# Side-chain swaps in a minibinder against a Nocardia DUF4440 protein

The binder covers a largely nonpolar patch of strands, loops and helix on a DUF4440 domain-containing protein from Nocardia. Phenylalanine, proline and methionine side chains line this surface, with polar and charged groups around it. The 68-residue minibinder meets it with its second and third helices and the loop between them.

Target sequence: MRPNLNDPTADPTTQAVAAELAGELQRALETGDADLYDNSFAADVLWGTPFGALVIGHSQINAIHRGMMQPANSPAPASRFEVVVATSPAPGLIVTQIRRQAVDPGGFSEVALYVLVEREGKWWLSAAQNTPIDESKSALKRANSDSAS

Starting binder sequence: MKEEYEKVIEKLSKSKDKYLKYQKKMLQYLYGMMQQLLEDGVDVSPEGIAWMQDMIDYAEEQLRIRGQ

In silico complex, binder last:
Amino acid sequence: MRPNLNDPTADPTTQAVAAELAGELQRALETGDADLYDNSFAADVLWGTPFGALVIGHSQINAIHRGMMQPANSPAPASRFEVVVATSPAPGLIVTQIRRQAVDPGGFSEVALYVLVEREGKWWLSAAQNTPIDESKSALKRANSDSAS
Amino acid sequence: MKEEYEKVIEKLSKSKDKYLKYQKKMLQYLYGMMQQLLEDGVDVSPEGIAWMQDMIDYAEEQLRIRGQ
Repeated sequence: MRPNLNDPTADPTTQAVAAELAGELQRALETGDADLYDNSFAADVLWGTPFGALVIGHSQINAIHRGMMQPANSPAPASRFEVVVATSPAPGLIVTQIRRQAVDPGGFSEVALYVLVEREGKWWLSAAQNTPIDESKSALKRANSDSAS
Repeated sequence: MKEEYEKVIEKLSKSKDKYLKYQKKMLQYLYGMMQQLLEDGVDVSPEGIAWMQDMIDYAEEQLRIRGQ
């Protein structure tokens, strides 16, 4: 028999931690603050990029995020971060999917799966995989189909 | 890729079409991310590079269709 792994008694904490992460990510992008964006990352975090590349370690991904958020670069598109689902399948473990939704039509959106591990009352990001949502490309593809018809 | 990207961004920047303006923002974000990965020695797979090229090609096609 397949077990339910989620611990429903942990749900208030689970939802609060996921919501706090989503808010932190949103504030970090709004302010162009790479250090805030990476604040929860464990030293050995596994960070999966939308390109399928894997970045290992807070030091390396923080350098990349700092480069992306330099004032000379275009600001990140405005985004709203929303928790899609959050579960606690084992003590000290949260798995959550958070949607990064572009505010502007045709902007960049993605969903990300995050794995958080608790140490001494603090929740650390152990792994993330970012998966682009092709809403802009889907909208463009639909418009082209309408034109061809 | 870089020269193609820059030409497409230049054309997108000149447009007053809202759709093309949003396309510009998305393309700049993704290309900038790819550049940072490459500069820091992160291996962006051939599939990731191809995906970036596909996004550039699609934007160029939209410019052509819309008479830009």

All structures and binding outcomes here are computed, not measured. Each mutant is built on the running best, initially the starting binder, and compared with it.

## 1. M26T and W51I

Binder M26, in helix 2, rests on target F108, while W51, in helix 3, covers target P50, F51 and P132. This mutant is predicted to be a far weaker binder than the running best. It has no reliable bound position, possibly because the shorter, β-branched side chains leave nonpolar surface uncovered.

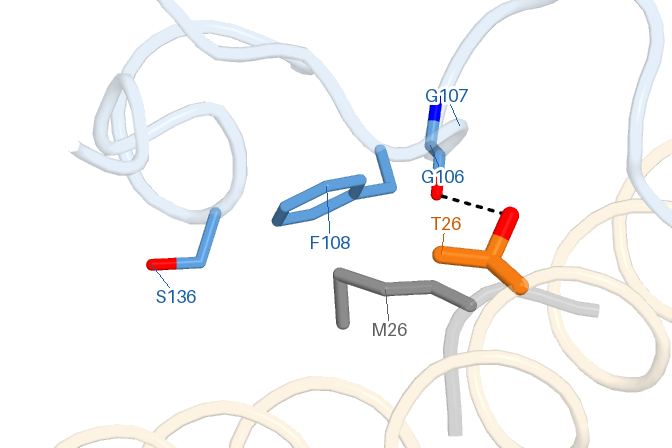
M26T beside target G106, G107, F108 and S136, with the old side chain gray, the new one orange and target residues blue. Here and below, any dashes link polar atoms that lie close in one sampled model; the description keeps to bonds found in a majority of the models.

## 2. M33D and I65R

Binder M33, in helix 2, sits among target P50, F51 and M68; I65, in helix 3, has no lasting contact. As a result of these swaps, predicted affinity falls sharply, and the binder's placement becomes uncertain. The cost of burying aspartate's charge among nonpolar groups is the likeliest cause.

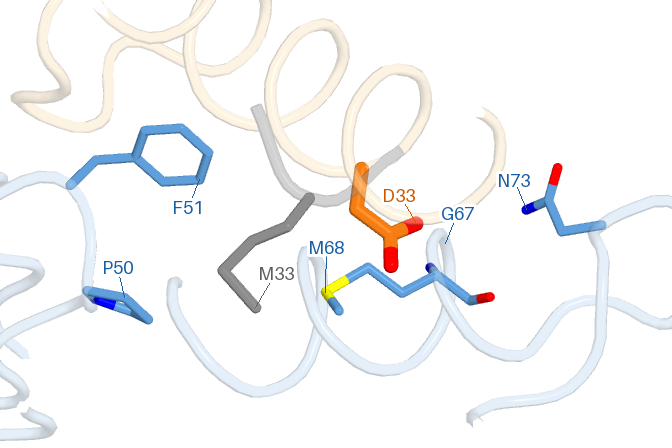
M33D overlaid on the earlier pose, near target P50, F51 and M68.

## 3. L30F and L37V

Both leucines belong to binder helix 2, where L30 touches target F108 and L37 touches target T49. The prediction flags a large affinity loss, with no well-defined complex. Phenylalanine may crowd its site or valine may fall short of the target strand, and the pair does not separate these effects.

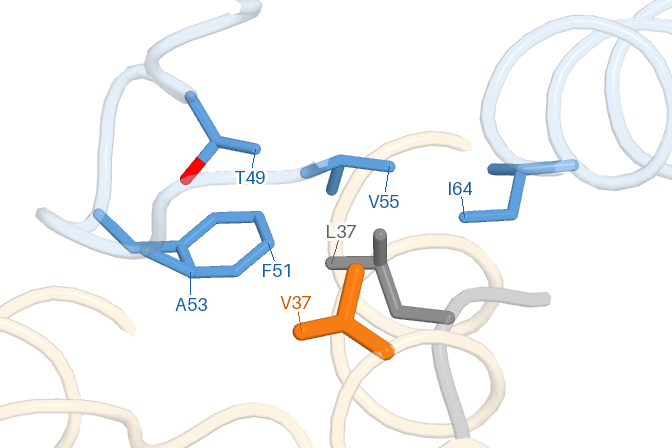
L37V with target T49, F51, A53, V55 and I64.

## 4. Y19F and Y29E

In helix 2, binder Y19 leans on target L140. Binder Y29 nestles among target M68, A76, P77, R100 and F108 and hydrogen-bonds to R100. The modelled effect on binding is strongly negative. No dependable pose emerges, plausibly because glutamate cannot fill the space left by the Y29 ring.

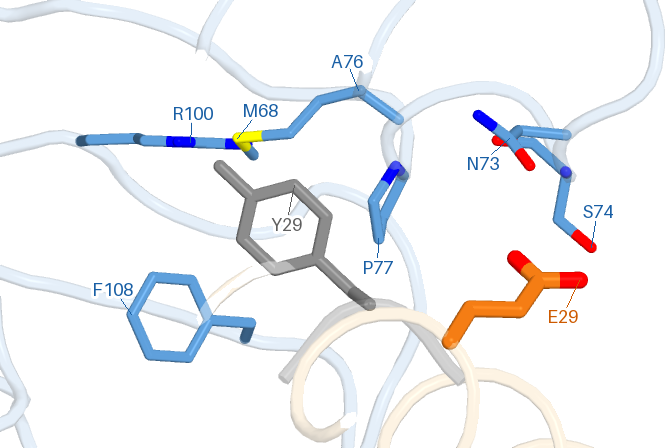
Y29E overlaid on the earlier pose, among target M68, A76, P77, R100 and F108.

## 5. Y29E and Q36E

The same Y29 swap now accompanies one at binder Q36, which lies against target G67 and M68. The pair is predicted to be affinity-reducing. Binder E29 forms a salt bridge with target R100 but loses the ring's packing, and E36 keeps only target G67. Pairing charges apparently does not repay the lost nonpolar contact.

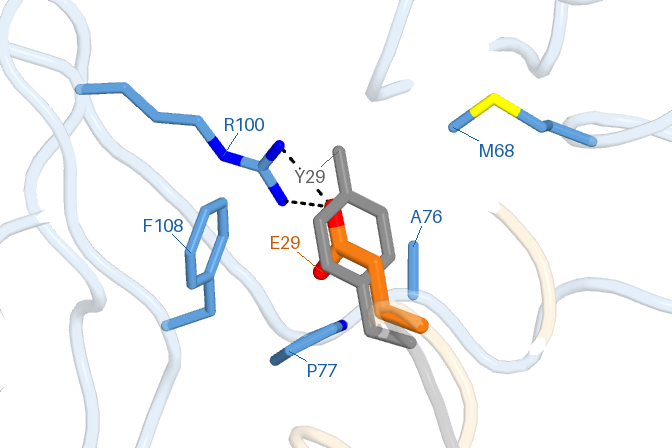
Y29E with target M68, A76, P77, R100 and F108.

## 6. L30P and D43E

Binder L30 contacts target F108, while D43, in the binder's loop, only grazes target A53. This variant is expected to bind far more weakly than the running best. Its bound position is unresolved, probably because proline, lacking a backbone amide hydrogen, disrupts helix 2.

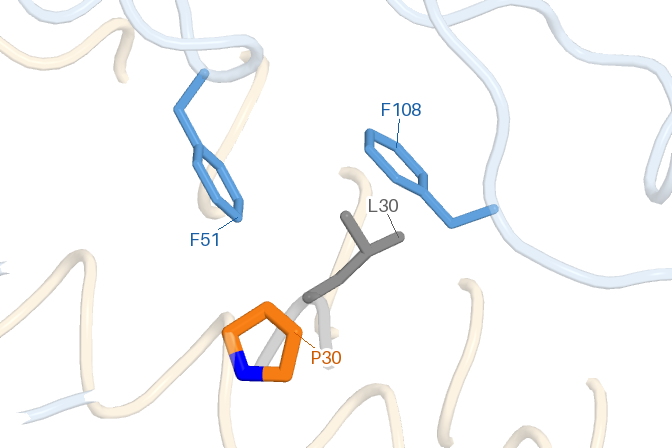
L30P overlaid on the earlier pose, beside target F51 and F108.

## 7. L37H and Q62S

Binder L37 meets target T49, and Q62, in helix 3, hydrogen-bonds to target N144. With these swaps, computed affinity drops steeply, and no convincing complex forms. Histidine may be too polar for the leucine's site, and serine may be too short to keep the hydrogen bond.

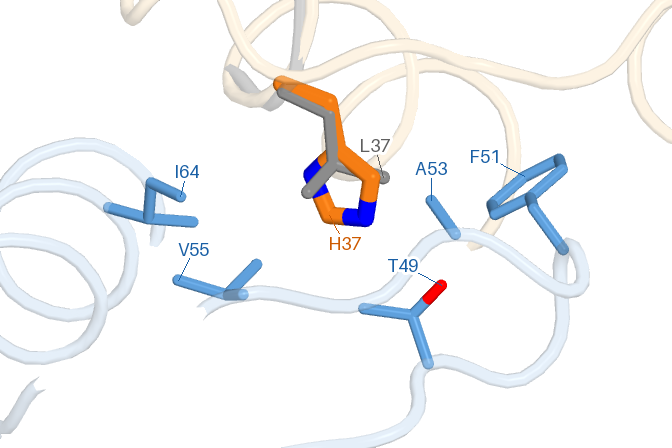
L37H overlaid on the earlier pose, near target T49, F51 and I64.

## 8. Y22L and G48D

Binder Y22, in helix 2, lies on target D104 and P105; G48, in helix 3, brushes target F51. A large affinity loss is predicted, and the binder cannot be placed reliably. Aspartate may force bulk and charge against the target's ring, though removing the tyrosine could also contribute.

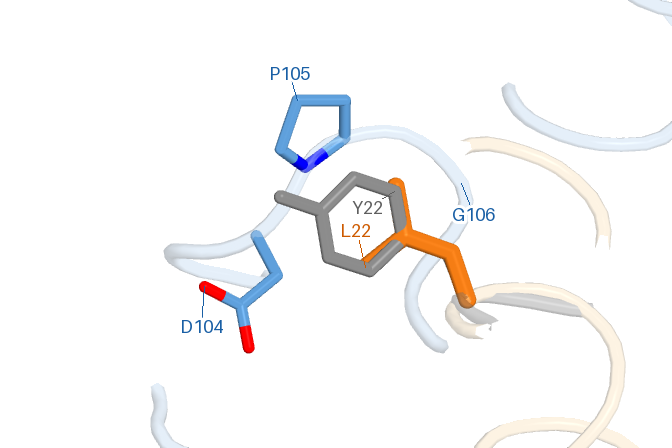
Y22L overlaid on the earlier pose, beside target D104, P105 and G106.

## 9. L30W and W51F

Binder L30 touches target F108, and W51 spans target P50, F51 and P132. The predicted effect on binding is negative. The binder shifts: its W30 reaches target P50, F51, F108 and E110, and its new phenylalanine meets target F51, F108 and P132. Binder Y22 leaves target D104 and P105, and Y29 leaves target P77, suggesting that the new rings fit at the expense of packing elsewhere.

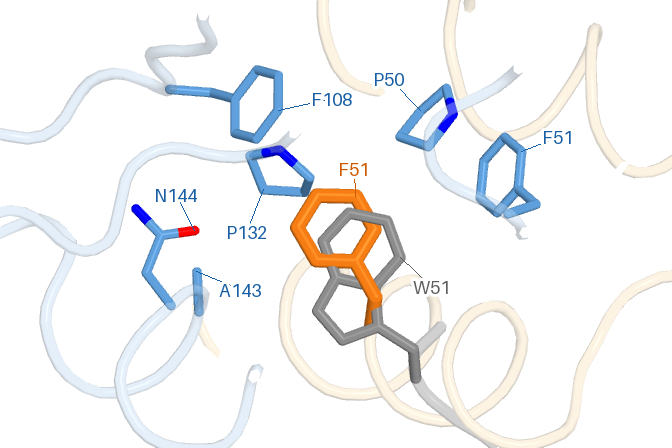
Binder W51F with target P50, F51, F108 and P132.

## 10. L30D and V42R

Binder L30 adjoins target F108, and V42, in the loop, rests on target V55. These swaps are computed to be strongly affinity-reducing. No clear binding arrangement remains, most likely because both put charge where nonpolar side chains met.

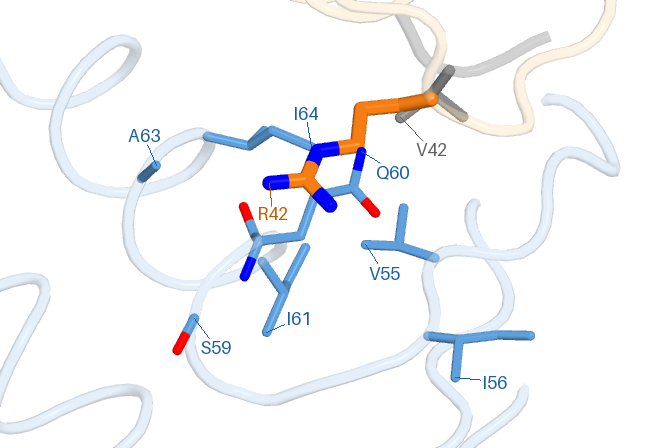
V42R overlaid on the earlier pose, near target V55, Q60 and I64.

## 11. M26I and L37K

Binder M26 and L37 contact target F108 and T49, respectively. The mutant is modelled as a much weaker binder than the running best, with an uncertain pose. Lysine may bury a charge against the target strand, while branched isoleucine may fit less well than flexible methionine.

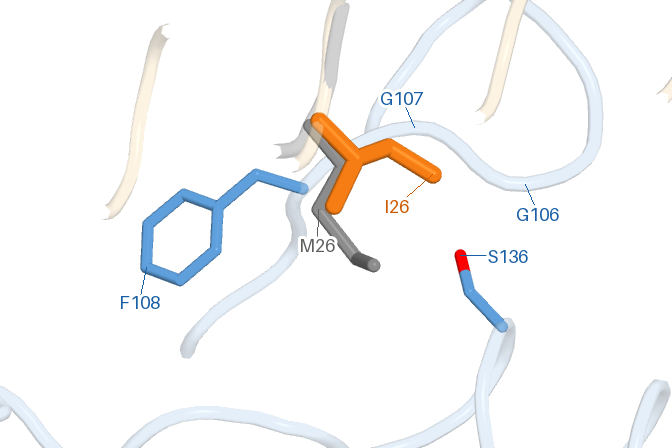
M26I overlaid on the earlier pose, beside target G106, G107, F108 and S136.

## 12. Y19L and V44I

Binder Y19 touches target L140, and V44, in the loop, abuts target F51. As a result of the swaps, predicted affinity decreases greatly. There is no trustworthy pose whose contacts could explain this, though the space beside target F51 may be too tight for isoleucine.

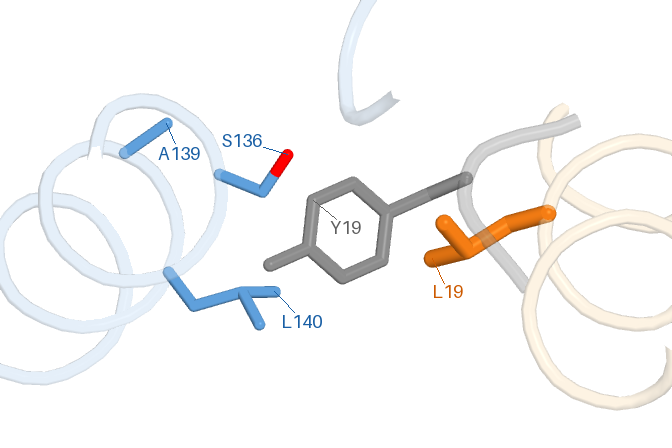
Y19L overlaid on the earlier pose, near target S136, A139 and L140.

## 13. M26K and D54S

The running best is still the starting binder, whose M26 rests on target F108 and whose D54, in helix 3, skims target K137. The prediction flags a large affinity gain, and this mutant becomes the running best. Binder K26 lies along target G107 and F108, while S54 has no persistent contact. Lysine's unbranched chain may preserve methionine's packing while its charged tip stays solvated. These modest contact changes do not explain so large a gain, and neither swap can be credited alone.

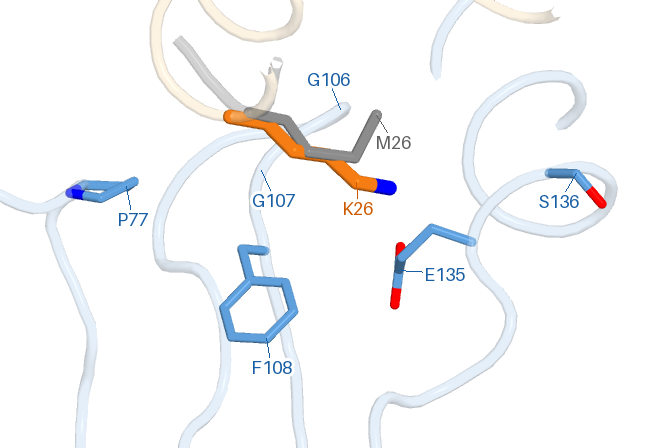
M26K with target G106, G107, F108, E135 and S136.

## 14. Q36N and L37Y

Binder Q36 now touches target I64, G67 and M68, and L37 touches target T49 and I64. The computed effect on binding is negative. Binder Y37 hydrogen-bonds to target W47 and contacts target T49, F51, I64 and M68, but N36 retains only M68. Hydrogen bonds from binder Q28 to target S74 and from binder D40 to target Q60 disappear, so the larger ring may unseat helix 2.

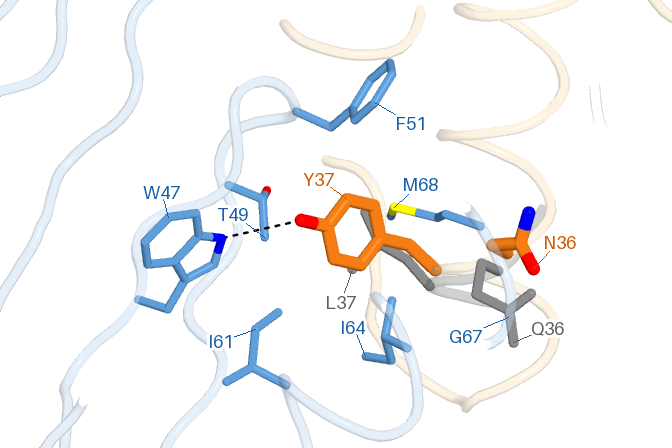
L37Y and Q36N with target W47, T49, F51, I64, G67 and M68.

## 15. D40H and M55L

Binder D40, at the end of helix 2, touches target I64 and makes a backbone hydrogen bond to target Q60. Binder M55, in helix 3, has no stable contact in the running best. The pair is predicted to be affinity-enhancing and is carried forward.

Binder H40 keeps the aspartate's contacts and adds target A63, while L55 grazes target D134 and S136. Binder K26 gains a salt bridge and W51 a hydrogen bond to target D134, and binder Y58 hydrogen-bonds to target E135. Histidine may cover the nonpolar helix surface better than aspartate, although either swap could be responsible.

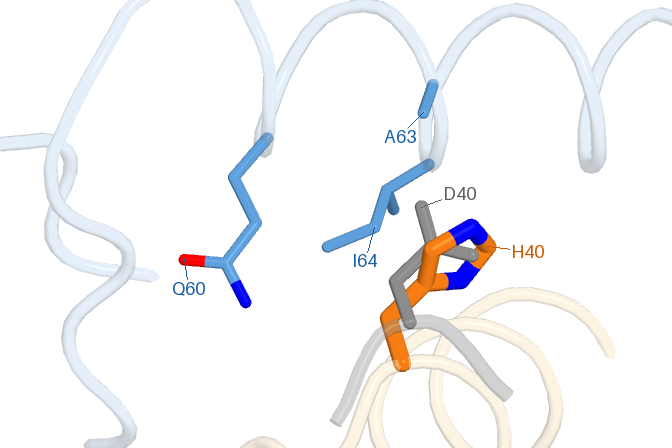
D40H with target Q60, A63 and I64.

## 16. Y19I and Q53A

Binder Y19 now lies on target P105 and G106 and hydrogen-bonds to target E135; Q53, in helix 3, has no regular partner. This variant is about equal to the running best in predicted binding and is not kept. Binder I19 holds only target P105, which suggests that the tyrosine's hydrogen bond is dispensable here.

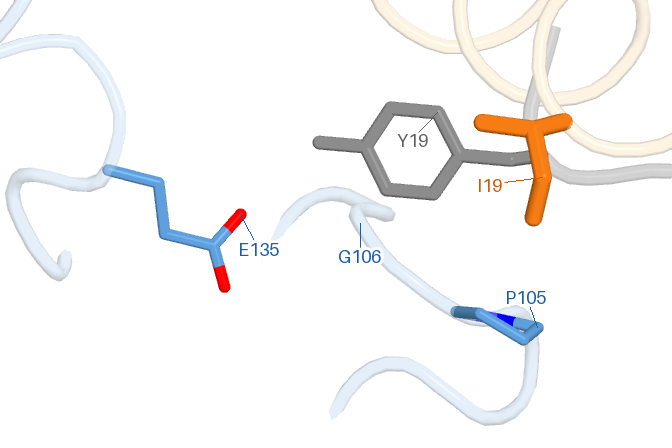
Y19I with target P105, G106 and E135.

## 17. Y19W and E61R

Binder Y19, beside target P105, G106 and E135, changes together with E61, a helix 3 residue without sustained contact. Predicted affinity holds, and the running best stands. Binder W19 touches target P105, while the polar links to target D134 and E135 are lost. They may be worth little, or new packing by binder Y22 and L37 may offset them.

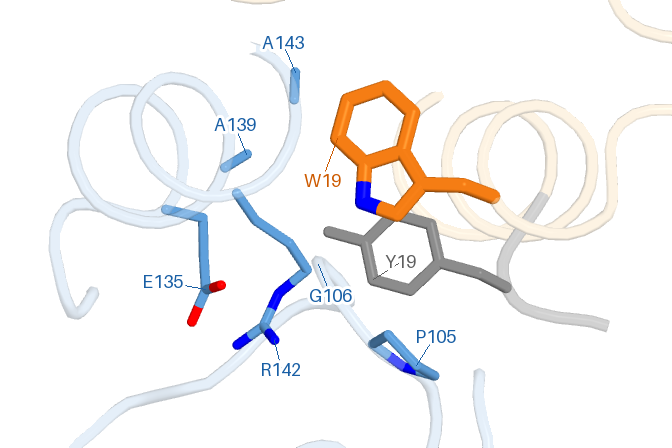
Y19W with target P105, G106, E135 and A139.

## 18. D57N and Y58W

In helix 3, binder D57 lightly touches target A139, R142 and A143. Binder Y58 contacts target E135, S136 and A139 and hydrogen-bonds to E135. The prediction indicates little change in affinity, and neither swap is retained. Binder W58 keeps only target S136, N57 has no lasting contact, and Y19 moves onto target A139, L140 and A143. This edge of the interface seems to accept alternative arrangements.

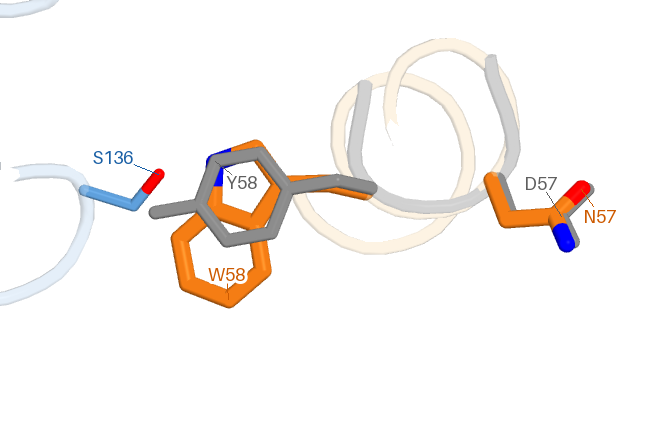
Y58W and D57N near target S136, with the old binder overlaid on the new pose.

## 19. Y22A and Q28E

In helix 2, binder Y22 contacts target D104 and G106, and Q28 hydrogen-bonds to target S74. The predicted effect on binding is positive, and both swaps are kept. Binder A22 still meets target G106, and E28 preserves the bond to S74. Binder K25 gains contact with target P77, while the links from binder K26 to target D134 and binder Y58 to target E135 lapse. Alanine may let the helix settle closer, or glutamate may accept the hydrogen bond more strongly; the contacts do not settle which.

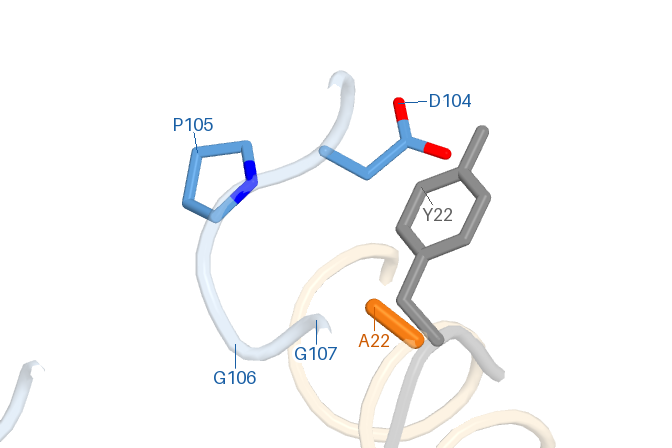
Y22A with target D104, P105, G106 and G107.

## The final design and what the target favors

The best design overall is mutant 19, which carries Y22A, M26K, Q28E, D40H, D54S and M55L. It is predicted to bind far better than the start, and its interface is modelled with confidence.

Final binder sequence: MKEEYEKVIEKLSKSKDKYLKAQKKKLEYLYGMMQQLLEHGVDVSPEGIAWMQSLIDYAEEQLRIRGQ

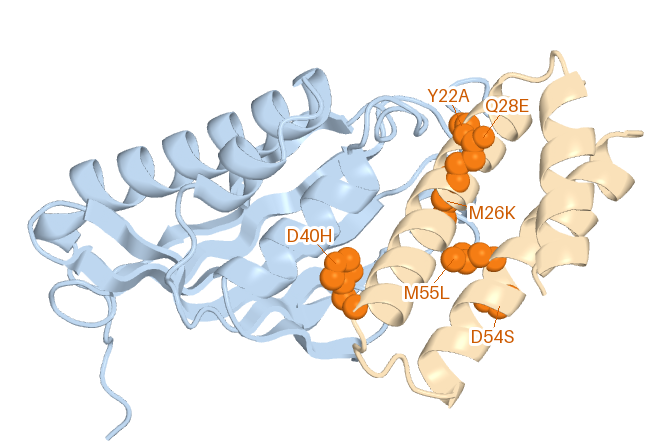
The final complex, with the target pale blue, the binder pale orange and side chains that differ from the start as orange spheres.

The predictions favor a closely fitted nonpolar center over target P50, F51, M68 and F108. Binder helix 2 supplies it through an aromatic Y29 that also hydrogen-bonds to target R100, leucines at 30 and 37, and methionines at 33 and 34. Binder V44, W51 and M52 complete the cover of target F51, and binder V42 covers target V55. Because the swaps come in pairs, preferences at single positions remain inferences.

Around that center, the favored binder has a long, unbranched lysine at 26, a small residue at 22, a hydrogen-bond acceptor at 28 facing target S74, and histidine at 40 against target A63 and I64. Serine 54 and leucine 55 accompany these without a clear contact role. In the later designs, binder positions 19, 53, 57, 58 and 61 tolerate the swaps tried.

The predictions argue against charge at binder positions 29, 30, 33, 37, 42 and 48, proline within helix 2, and resizing the side chains at 30, 37, 44 and 51. They favor preserving the central fit and varying its rim, since larger central rings add local contacts in mutants whose predicted binding is nonetheless weaker.